The binder covers a patch of an archaeal CRM domain-containing protein where loops meet helices. The loops offer exposed backbone and a lysine, while the helices present leucines flanked by glutamates. The binder is a nanobody, numbered sequentially along its chain.

Target sequence: MNVAIVKFEDQSEGDEMDIPSGIKRKALDNTLEITIRIGKQGLNESIIEELKQQLVKRKLVKMKVNQGVASNNEERKLLFESISNNSESYLVLQRGNTAVFWAGE

Starting design: EVQLQESGGGLVQAGGSLRLSCAASGSISSFFRVGWYRQAPGKQREVVAVILRGGIPYYVDSVKGRFTISRDNAKNTVYLQMNSLKPEDTAVYYCNVRPDADKEEPEWGKGTLVTVSS

Folding the sequences together gives this model.
Amino acid sequence: MNVAIVKFEDQSEGDEMDIPSGIKRKALDNTLEITIRIGKQGLNESIIEELKQQLVKRKLVKMKVNQGVASNNEERKLLFESISNNSESYLVLQRGNTAVFWAGE
Amino acid sequence: EVQLQESGGGLVQAGGSLRLSCAASGSISSFFRVGWYRQAPGKQREVVAVILRGGIPYYVDSVKGRFTISRDNAKNTVYLQMNSLKPEDTAVYYCNVRPDADKEEPEWGKGTLVTVSS
């Protein structure tokens, strides 16, 4: 079971997971395209499977959640953590309504 | 218009379990967002568990592994199974639905009190 390790700007410095600095830099890169969006269709197994399939081909996948899917920023964090757990990937960055998932080694 | 009725609250000792139910009136077979929220005295209402359309849930960290949200579409009912209850879970629990992603404010139930004694 993969445990999602999330690092936020105001989170403590003690990481539970070794995320390579190169991965963190790539996650912040403005050229990383959003390739999965969550909107009116909600969150289903097809979206999780799509994330898994993209992660087979790429080390990092960026997702966006449309406004209104979660009520606030804390709920959005919980939604992304659920996606990480269900896809067995690592949530390495969240900025507002977007998040980046990492396949791991 | 959706009307919601919670049931299943009550007094339970720490370590115990309760199952909350939320029955929805009306004939909406698929809601965009169904959730459970709670409010302890002196605190803001907080999310507990949510199912979005598509069926995959998310939970506040403090209840992960202990609480399970589910629904029975045939009965138009949502459940919150609460295991390993702690005094910190004491709150009024509210059911909440948004039938449509775009257009409606959420509908709230009237709440059911859960008290967990030490």

At the start, the binder's CDR2 hydrogen-bonds to the backbone of target L43, with binder L52, I56 and Y58 covering nearby leucines. Binder R33, Y37 and Y58 converge on target E75, while F32 and CDR3 meet target K40. All structures and outcomes here are model predictions, so experiments might show something different. Edits are always to the binder, and the starting design is the first running best.

## Variant 1

Problem: For binding, is the F32Q, R53K, I56L variant an improvement or a regression over the running best?

Solution: A large predicted regression. In CDR1, Q32 loses the ring's contact with target V69 and only grazes K40. In CDR2, K53 gives up arginine's hold on target K40 and Q41, and L56 no longer reaches target I48. Thinner coverage of these surfaces may be the cost.

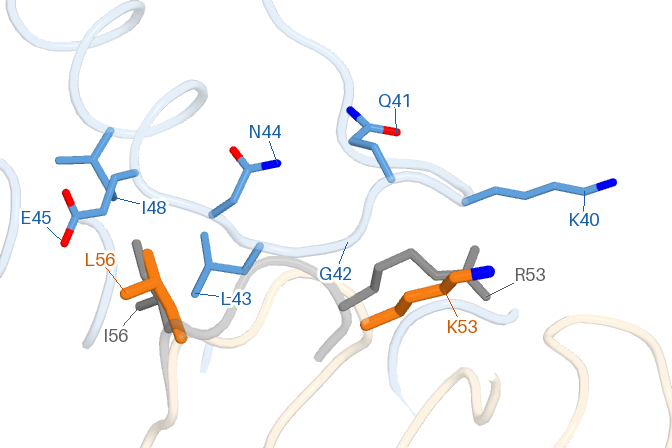
I56L and R53K near target K40, Q41, L43 and I48, with old side chains gray, new ones orange and target residues blue. Only one of the repeated predictions is pictured each time, with dashes for its possible hydrogen bonds; only those that persist from model to model count as bonds in the text.

## Variant 2

Problem: Does binding survive L52F, G55H and I56L intact?

Solution: No, it is predicted to weaken. The larger F52 adds contact with target L78 and S82, and L56 reaches target N86. But H55 loses glycine's backbone hydrogen bond to target L43, and the binder shifts. Added bulk in CDR2 may disturb its backbone fit.

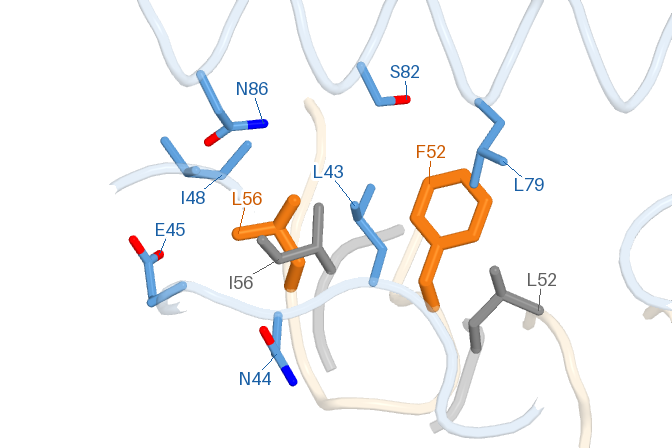
I56L and L52F beside target L43, I48, L79 and S82.

## Variant 3

Problem: What do R53K, G54R and G55D do to the interaction?

Solution: They loosen it greatly in the prediction, leaving no reliable placement to inspect. R53 and G55 had bonded to the backbone of target L43. Glycine allows bends that other residues resist, so replacing both may distort this CDR2 turn.

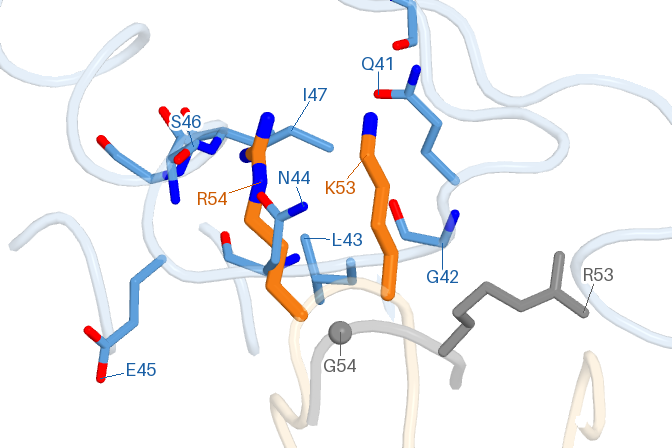
R53K and G54R laid onto the earlier pose, near target Q41, L43 and N44.

## Variant 4

Problem: Would you keep or drop the F31I, R53K, R98D variant?

Solution: Either way; predicted binding hardly shifts, and the running best stays. Position 31 has no lasting target contact before or after. K53 retains only the backbone bond to target L43, and D98 in CDR3 loses the bond to target G68. Neither arginine appears essential.

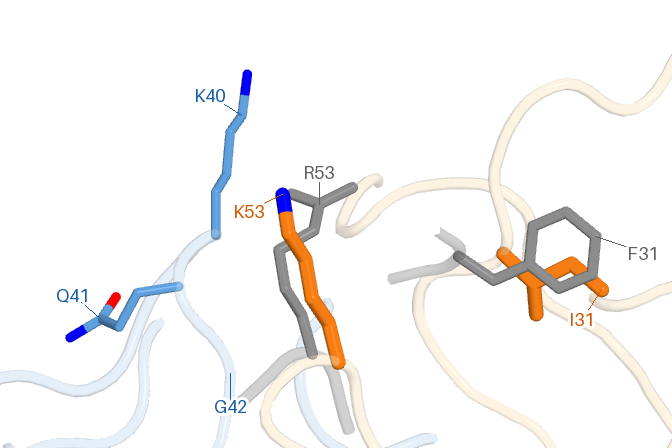
R53K and F31I, with target K40, Q41 and G42.

## Variant 5

Problem: Is the G54A, I56L, Y58D variant a step forward or back?

Solution: A large step back in predicted binding, with no dependable pose. Y58 had covered target L78 and L79 and hydrogen-bonded to E75. Aspartate would put negative charge near that glutamate and leave the leucines uncovered, though the other CDR2 edits may contribute.

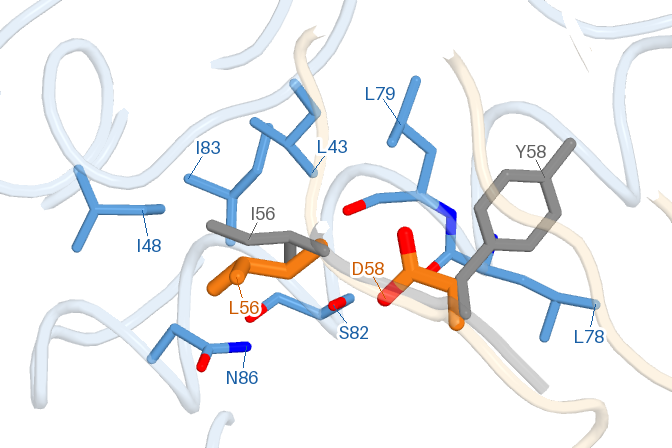
Y58D and I56L laid onto the earlier pose, near target L43, L78 and L79.

## Variant 6

Problem: Does binding hold up under R53I, P57T and K103S?

Solution: No, it weakens sharply in the model. I53 rests against target L43, but positions 53, 55 and 56 lose their backbone bonds to it. T57 keeps proline's bond to target S82, and position 103 stays out of contact. Losing proline's rigidity may unsettle CDR2.

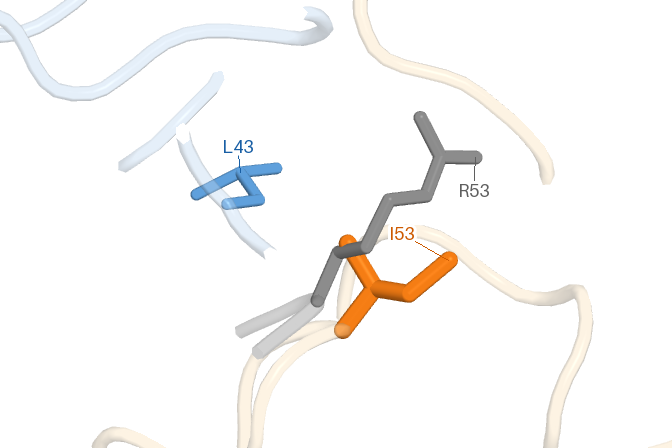
R53I beside target L43, with the old binder laid onto the new pose.

## Variant 7

Problem: How do R53N, P57L and Y58F affect the interaction?

Solution: They are predicted to loosen it greatly. F58 still covers target L78 and L79 but has no hydroxyl for E75. L57 keeps the bond to target S82, while N53 only brushes L43. The binder shifts and again loses its backbone pairing with L43, a plausible cause.

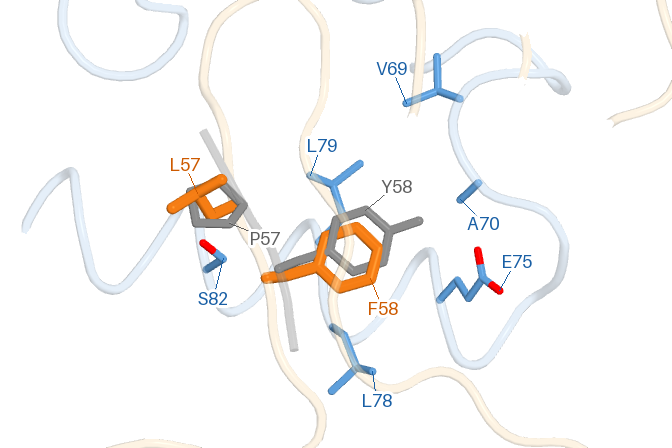
Y58F and P57L near target E75, L78, L79 and S82.

## Variant 8

Problem: Should the L52D, R53I, K103S variant be kept or dropped?

Solution: Keep it; predicted binding improves, and this becomes the running best. D52 trades leucine's contact with target L43 and L79 for contact with G42 and a hydrogen bond to the L43 backbone. A short carboxylate suits exposed backbone amides. I53 only skims the loop, and S103 makes no steady contact. Framework Y37 and V47 gain bonds to target N72 and E74, while Y58 loses its bond to E75. D52 is a plausible contributor, but it is not tested alone.

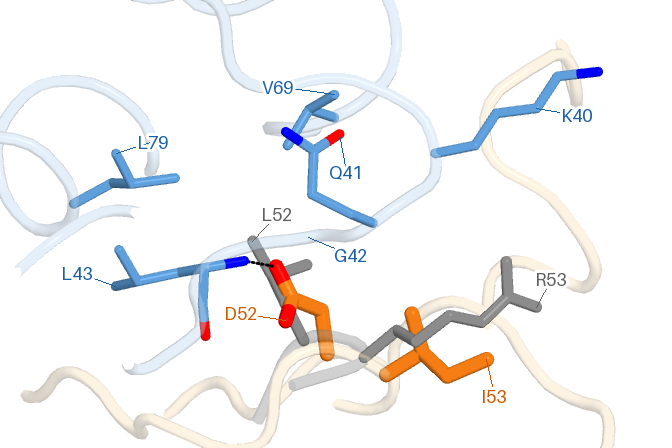
L52D and R53I near target K40, G42, L43 and L79.

## Variant 9

Problem: Is the S30N, V34M, E104P variant an improvement or a regression?

Solution: A predicted regression. CDR1 positions 30 and 34 stay off the target, and P104 in CDR3 just grazes target S71. Binder R33 swaps target S71 for the V69 backbone, and V47 loses its bond to target E74. The edited residues' own contacts do not explain the decline.

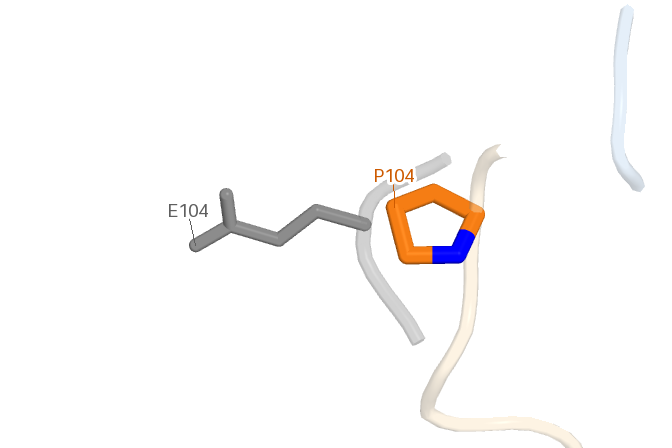
E104P, with no target residue close enough to draw.

## Variant 10

Problem: Does binding survive V50R, G54Q and Y58N?

Solution: No, predicted binding falls steeply, and the placement is uncertain. V50 had nestled against target E75, G54 had bonded to the backbone of target Q41, and Y58 had covered the helix leucines. Arginine may crowd this space despite its complementary charge, and asparagine offers little nonpolar surface.

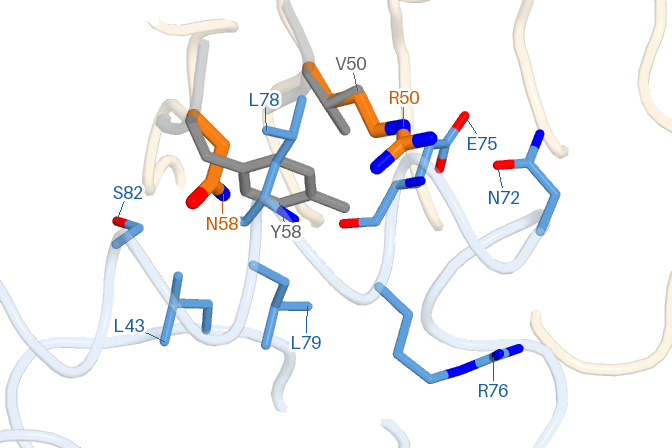
Y58N and V50R laid onto the earlier pose, near target E75, L78 and L79.

## Variant 11

Problem: What do D52L, I53R and S103E do to the interaction?

Solution: They loosen it in the model. L52 and R53 recover their original contacts, including target L79 and K40, while E103 stays clear. The bond from D52 to target L43 disappears, as do the framework bonds to target N72 and E74. This reversal supports the D52 and I53 pairing.

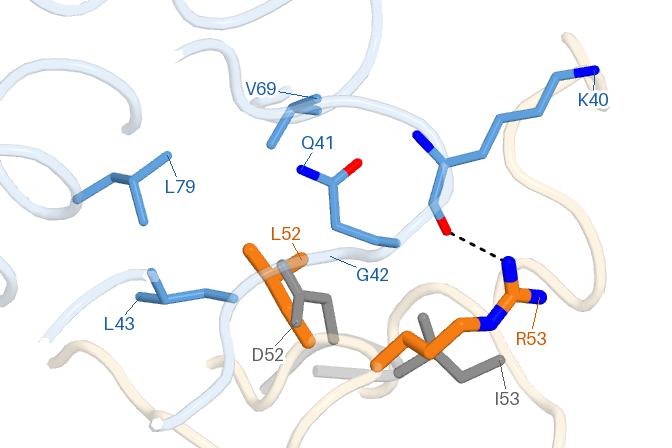
D52L and I53R near target K40, G42, L43 and L79.

## Variant 12

Problem: Would you keep or drop the F32N, I56G, Y58D variant?

Solution: Drop it; predicted binding suffers badly, and no trustworthy pose emerges. The edits remove nonpolar cover from target V69, from L43 and I48, and from L78 and L79, respectively. Small or polar replacements probably cannot fill those spaces.

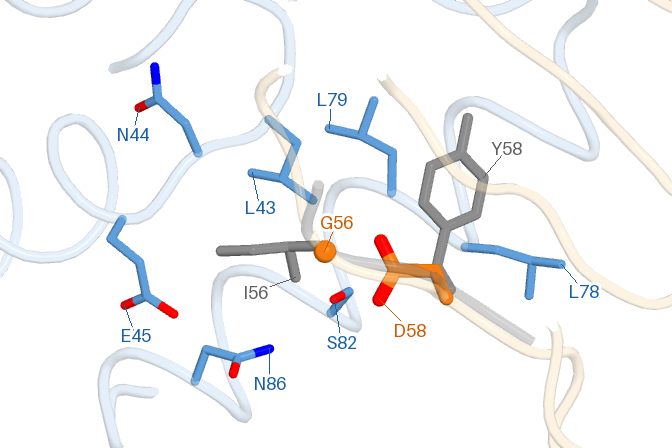
Y58D and I56G laid onto the earlier pose, near target L43, L78 and L79.

## Variant 13

Problem: Is the I56Q, R98H, A101G variant a gain or a loss for binding?

Solution: A large predicted loss, with the binder's position unresolved. Glutamine would put a polar group where I56 met target L43 and I48. In CDR3, R98 had bonded to target G68 and S71, and A101 had only light contacts. Their shares of the loss are unclear.

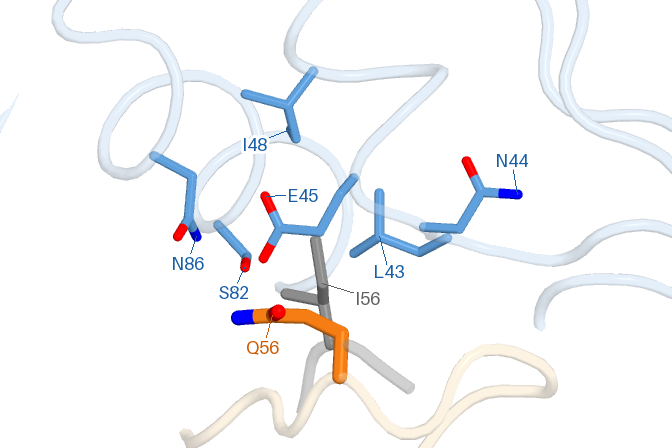
I56Q laid onto the earlier pose, near target L43, E45 and I48.

## Variant 14

Problem: Does binding come through G54Q, I56P and Y58F intact?

Solution: No, it is predicted to weaken greatly, without a credible pose. Proline lacks the amide hydrogen that position 56 may need for pairing with target L43. Q54 may also strain the turn beside target Q41, although F58 preserves a ring.

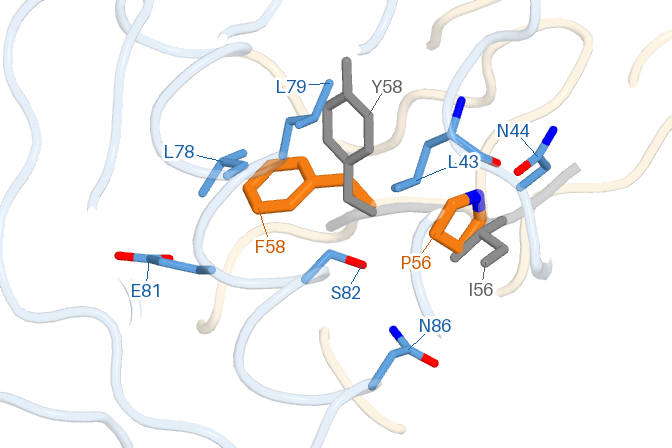
Y58F and I56P laid onto the earlier pose, near target L43, L78 and L79.

## Variant 15

Problem: How do D52A, I53V and Y58L change the interaction?

Solution: The modelled interaction loosens greatly. A52 cannot make aspartate's bond to target L43, and G55 loses its bond there too. V53 remains peripheral, and L58 touches target L78 and L79 but not E75. Nonpolar contact alone seems insufficient here.

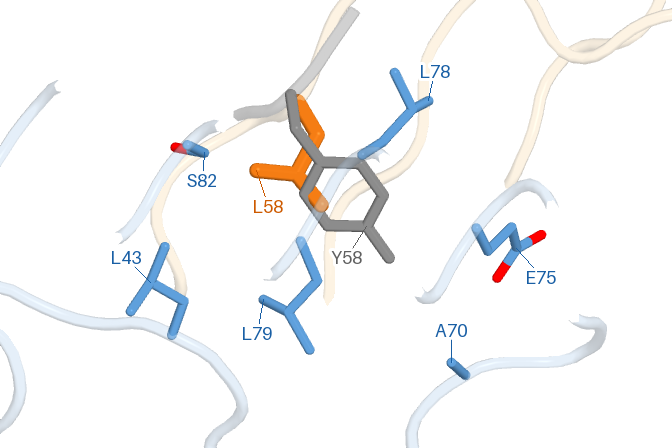
Y58L near target E75, L78 and L79.

## Variant 16

Problem: Should the F32Y, G55T, Y58L variant be kept or dropped?

Solution: Drop it; predicted binding suffers heavily. Y32 bonds to the backbone of target K40 but leaves G42 and V69. T55 and the unedited D52 both lose their bonds to target L43, and L58 again misses target E75. The new bond apparently cannot offset these losses.

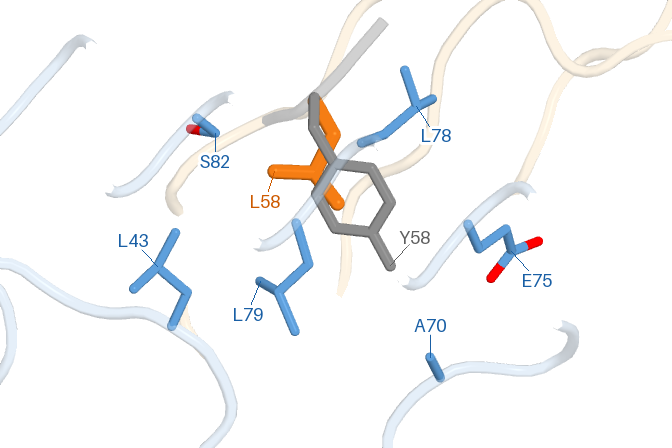
Y58L beside target L43, E75, L78 and L79.

## Variant 17

Problem: Is the F32W, D52M, G54N variant an improvement or a regression?

Solution: A large predicted regression. W32 bonds to the backbone of target K40, and M52 reaches target V69. Yet M52 and G55 lose their bonds to target L43, and N54 loses glycine's bond to target Q41. Again, extra bulk seems a poor substitute for backbone pairing.

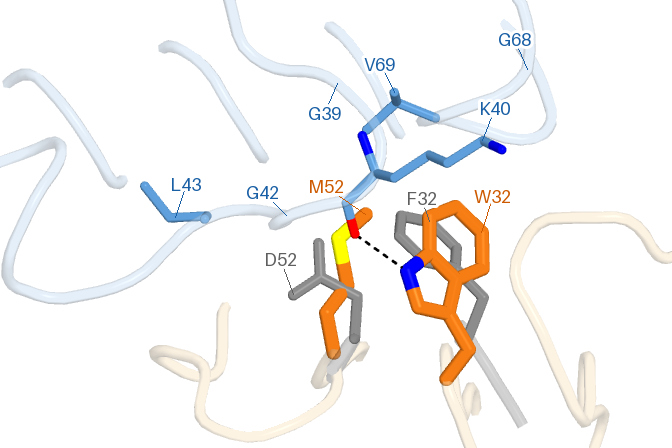
F32W and D52M near target K40, G42, L43 and V69.

## Variant 18

Problem: Does binding survive V34M, R98G and E104D?

Solution: No, it weakens sharply in the prediction. D104 gains a salt bridge with target K40, but G98 gives up arginine's bonds to target G68 and S71. The framework also loses its bonds to target N72 and E74. M34 makes no steady contact, though it appears in variant 9 too and might act indirectly.

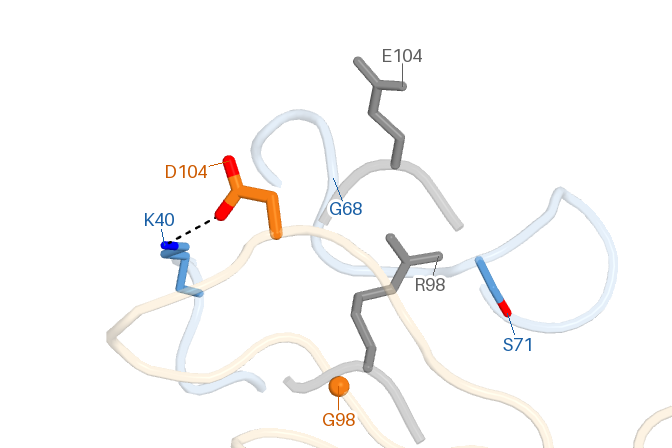
R98G and E104D near target K40, G68 and S71.

## Variant 19

Problem: What do R98G, E104N and P106T do to the interaction?

Solution: They are predicted to tighten it, making this the running best. G98 again leaves the target, but the previously idle position 104 now lies against target Q67 and S71, and T106 grazes S71. Binder A101 settles against target G39 and K40 and pairs backbones with G68, while CDR2 loses contacts with target Q41, I48 and S82. A more flexible CDR3 may fit this loop better, though no edit is isolated.

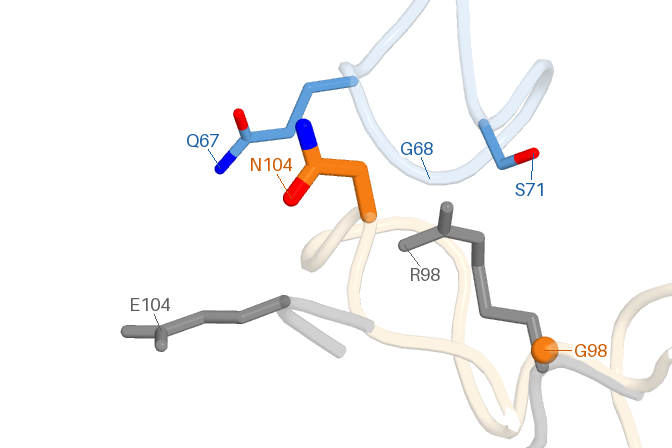
E104N and R98G near target Q67, G68 and S71, with the old binder laid onto the new pose.

## What this target wants

Variant 19 is the overall best, with a confidently modelled interface and far better predicted binding than the start. It carries L52D, R53I, R98G, K103S, E104N and P106T.

Final design: EVQLQESGGGLVQAGGSLRLSCAASGSISSFFRVGWYRQAPGKQREVVAVIDIGGIPYYVDSVKGRFTISRDNAKNTVYLQMNSLKPEDTAVYYCNVGPDADSNETEWGKGTLVTVSS

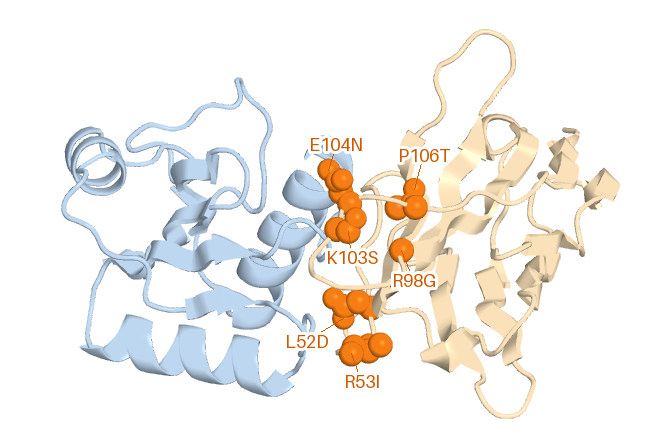
The final complex, with the target pale blue, the binder pale orange and side chains that differ from the start as orange spheres.

The predictions favor a CDR2 that hydrogen-bonds to the backbone of target L43: aspartate at 52 alongside isoleucine at 53, glycines at 54 and 55, and isoleucine at 56, with proline retained at 57. They favor F32 against target K40 and V69, and the ring of Y58 across target E75, L78 and L79. Binder R33 and Y37, never edited, supply a charge partner and a hydrogen bond for target E75. In CDR3, they favor the combination of G98, N104 and T106, with A101 against the backbone of target G68.

They disfavor side chains at 54 and 55, replacements for F32, I56 or Y58, and methionine at 34. Those edits always came with others, so these warnings are inferences. Across the variants, a new side-chain contact does not make up for losing the backbone pairing with target L43.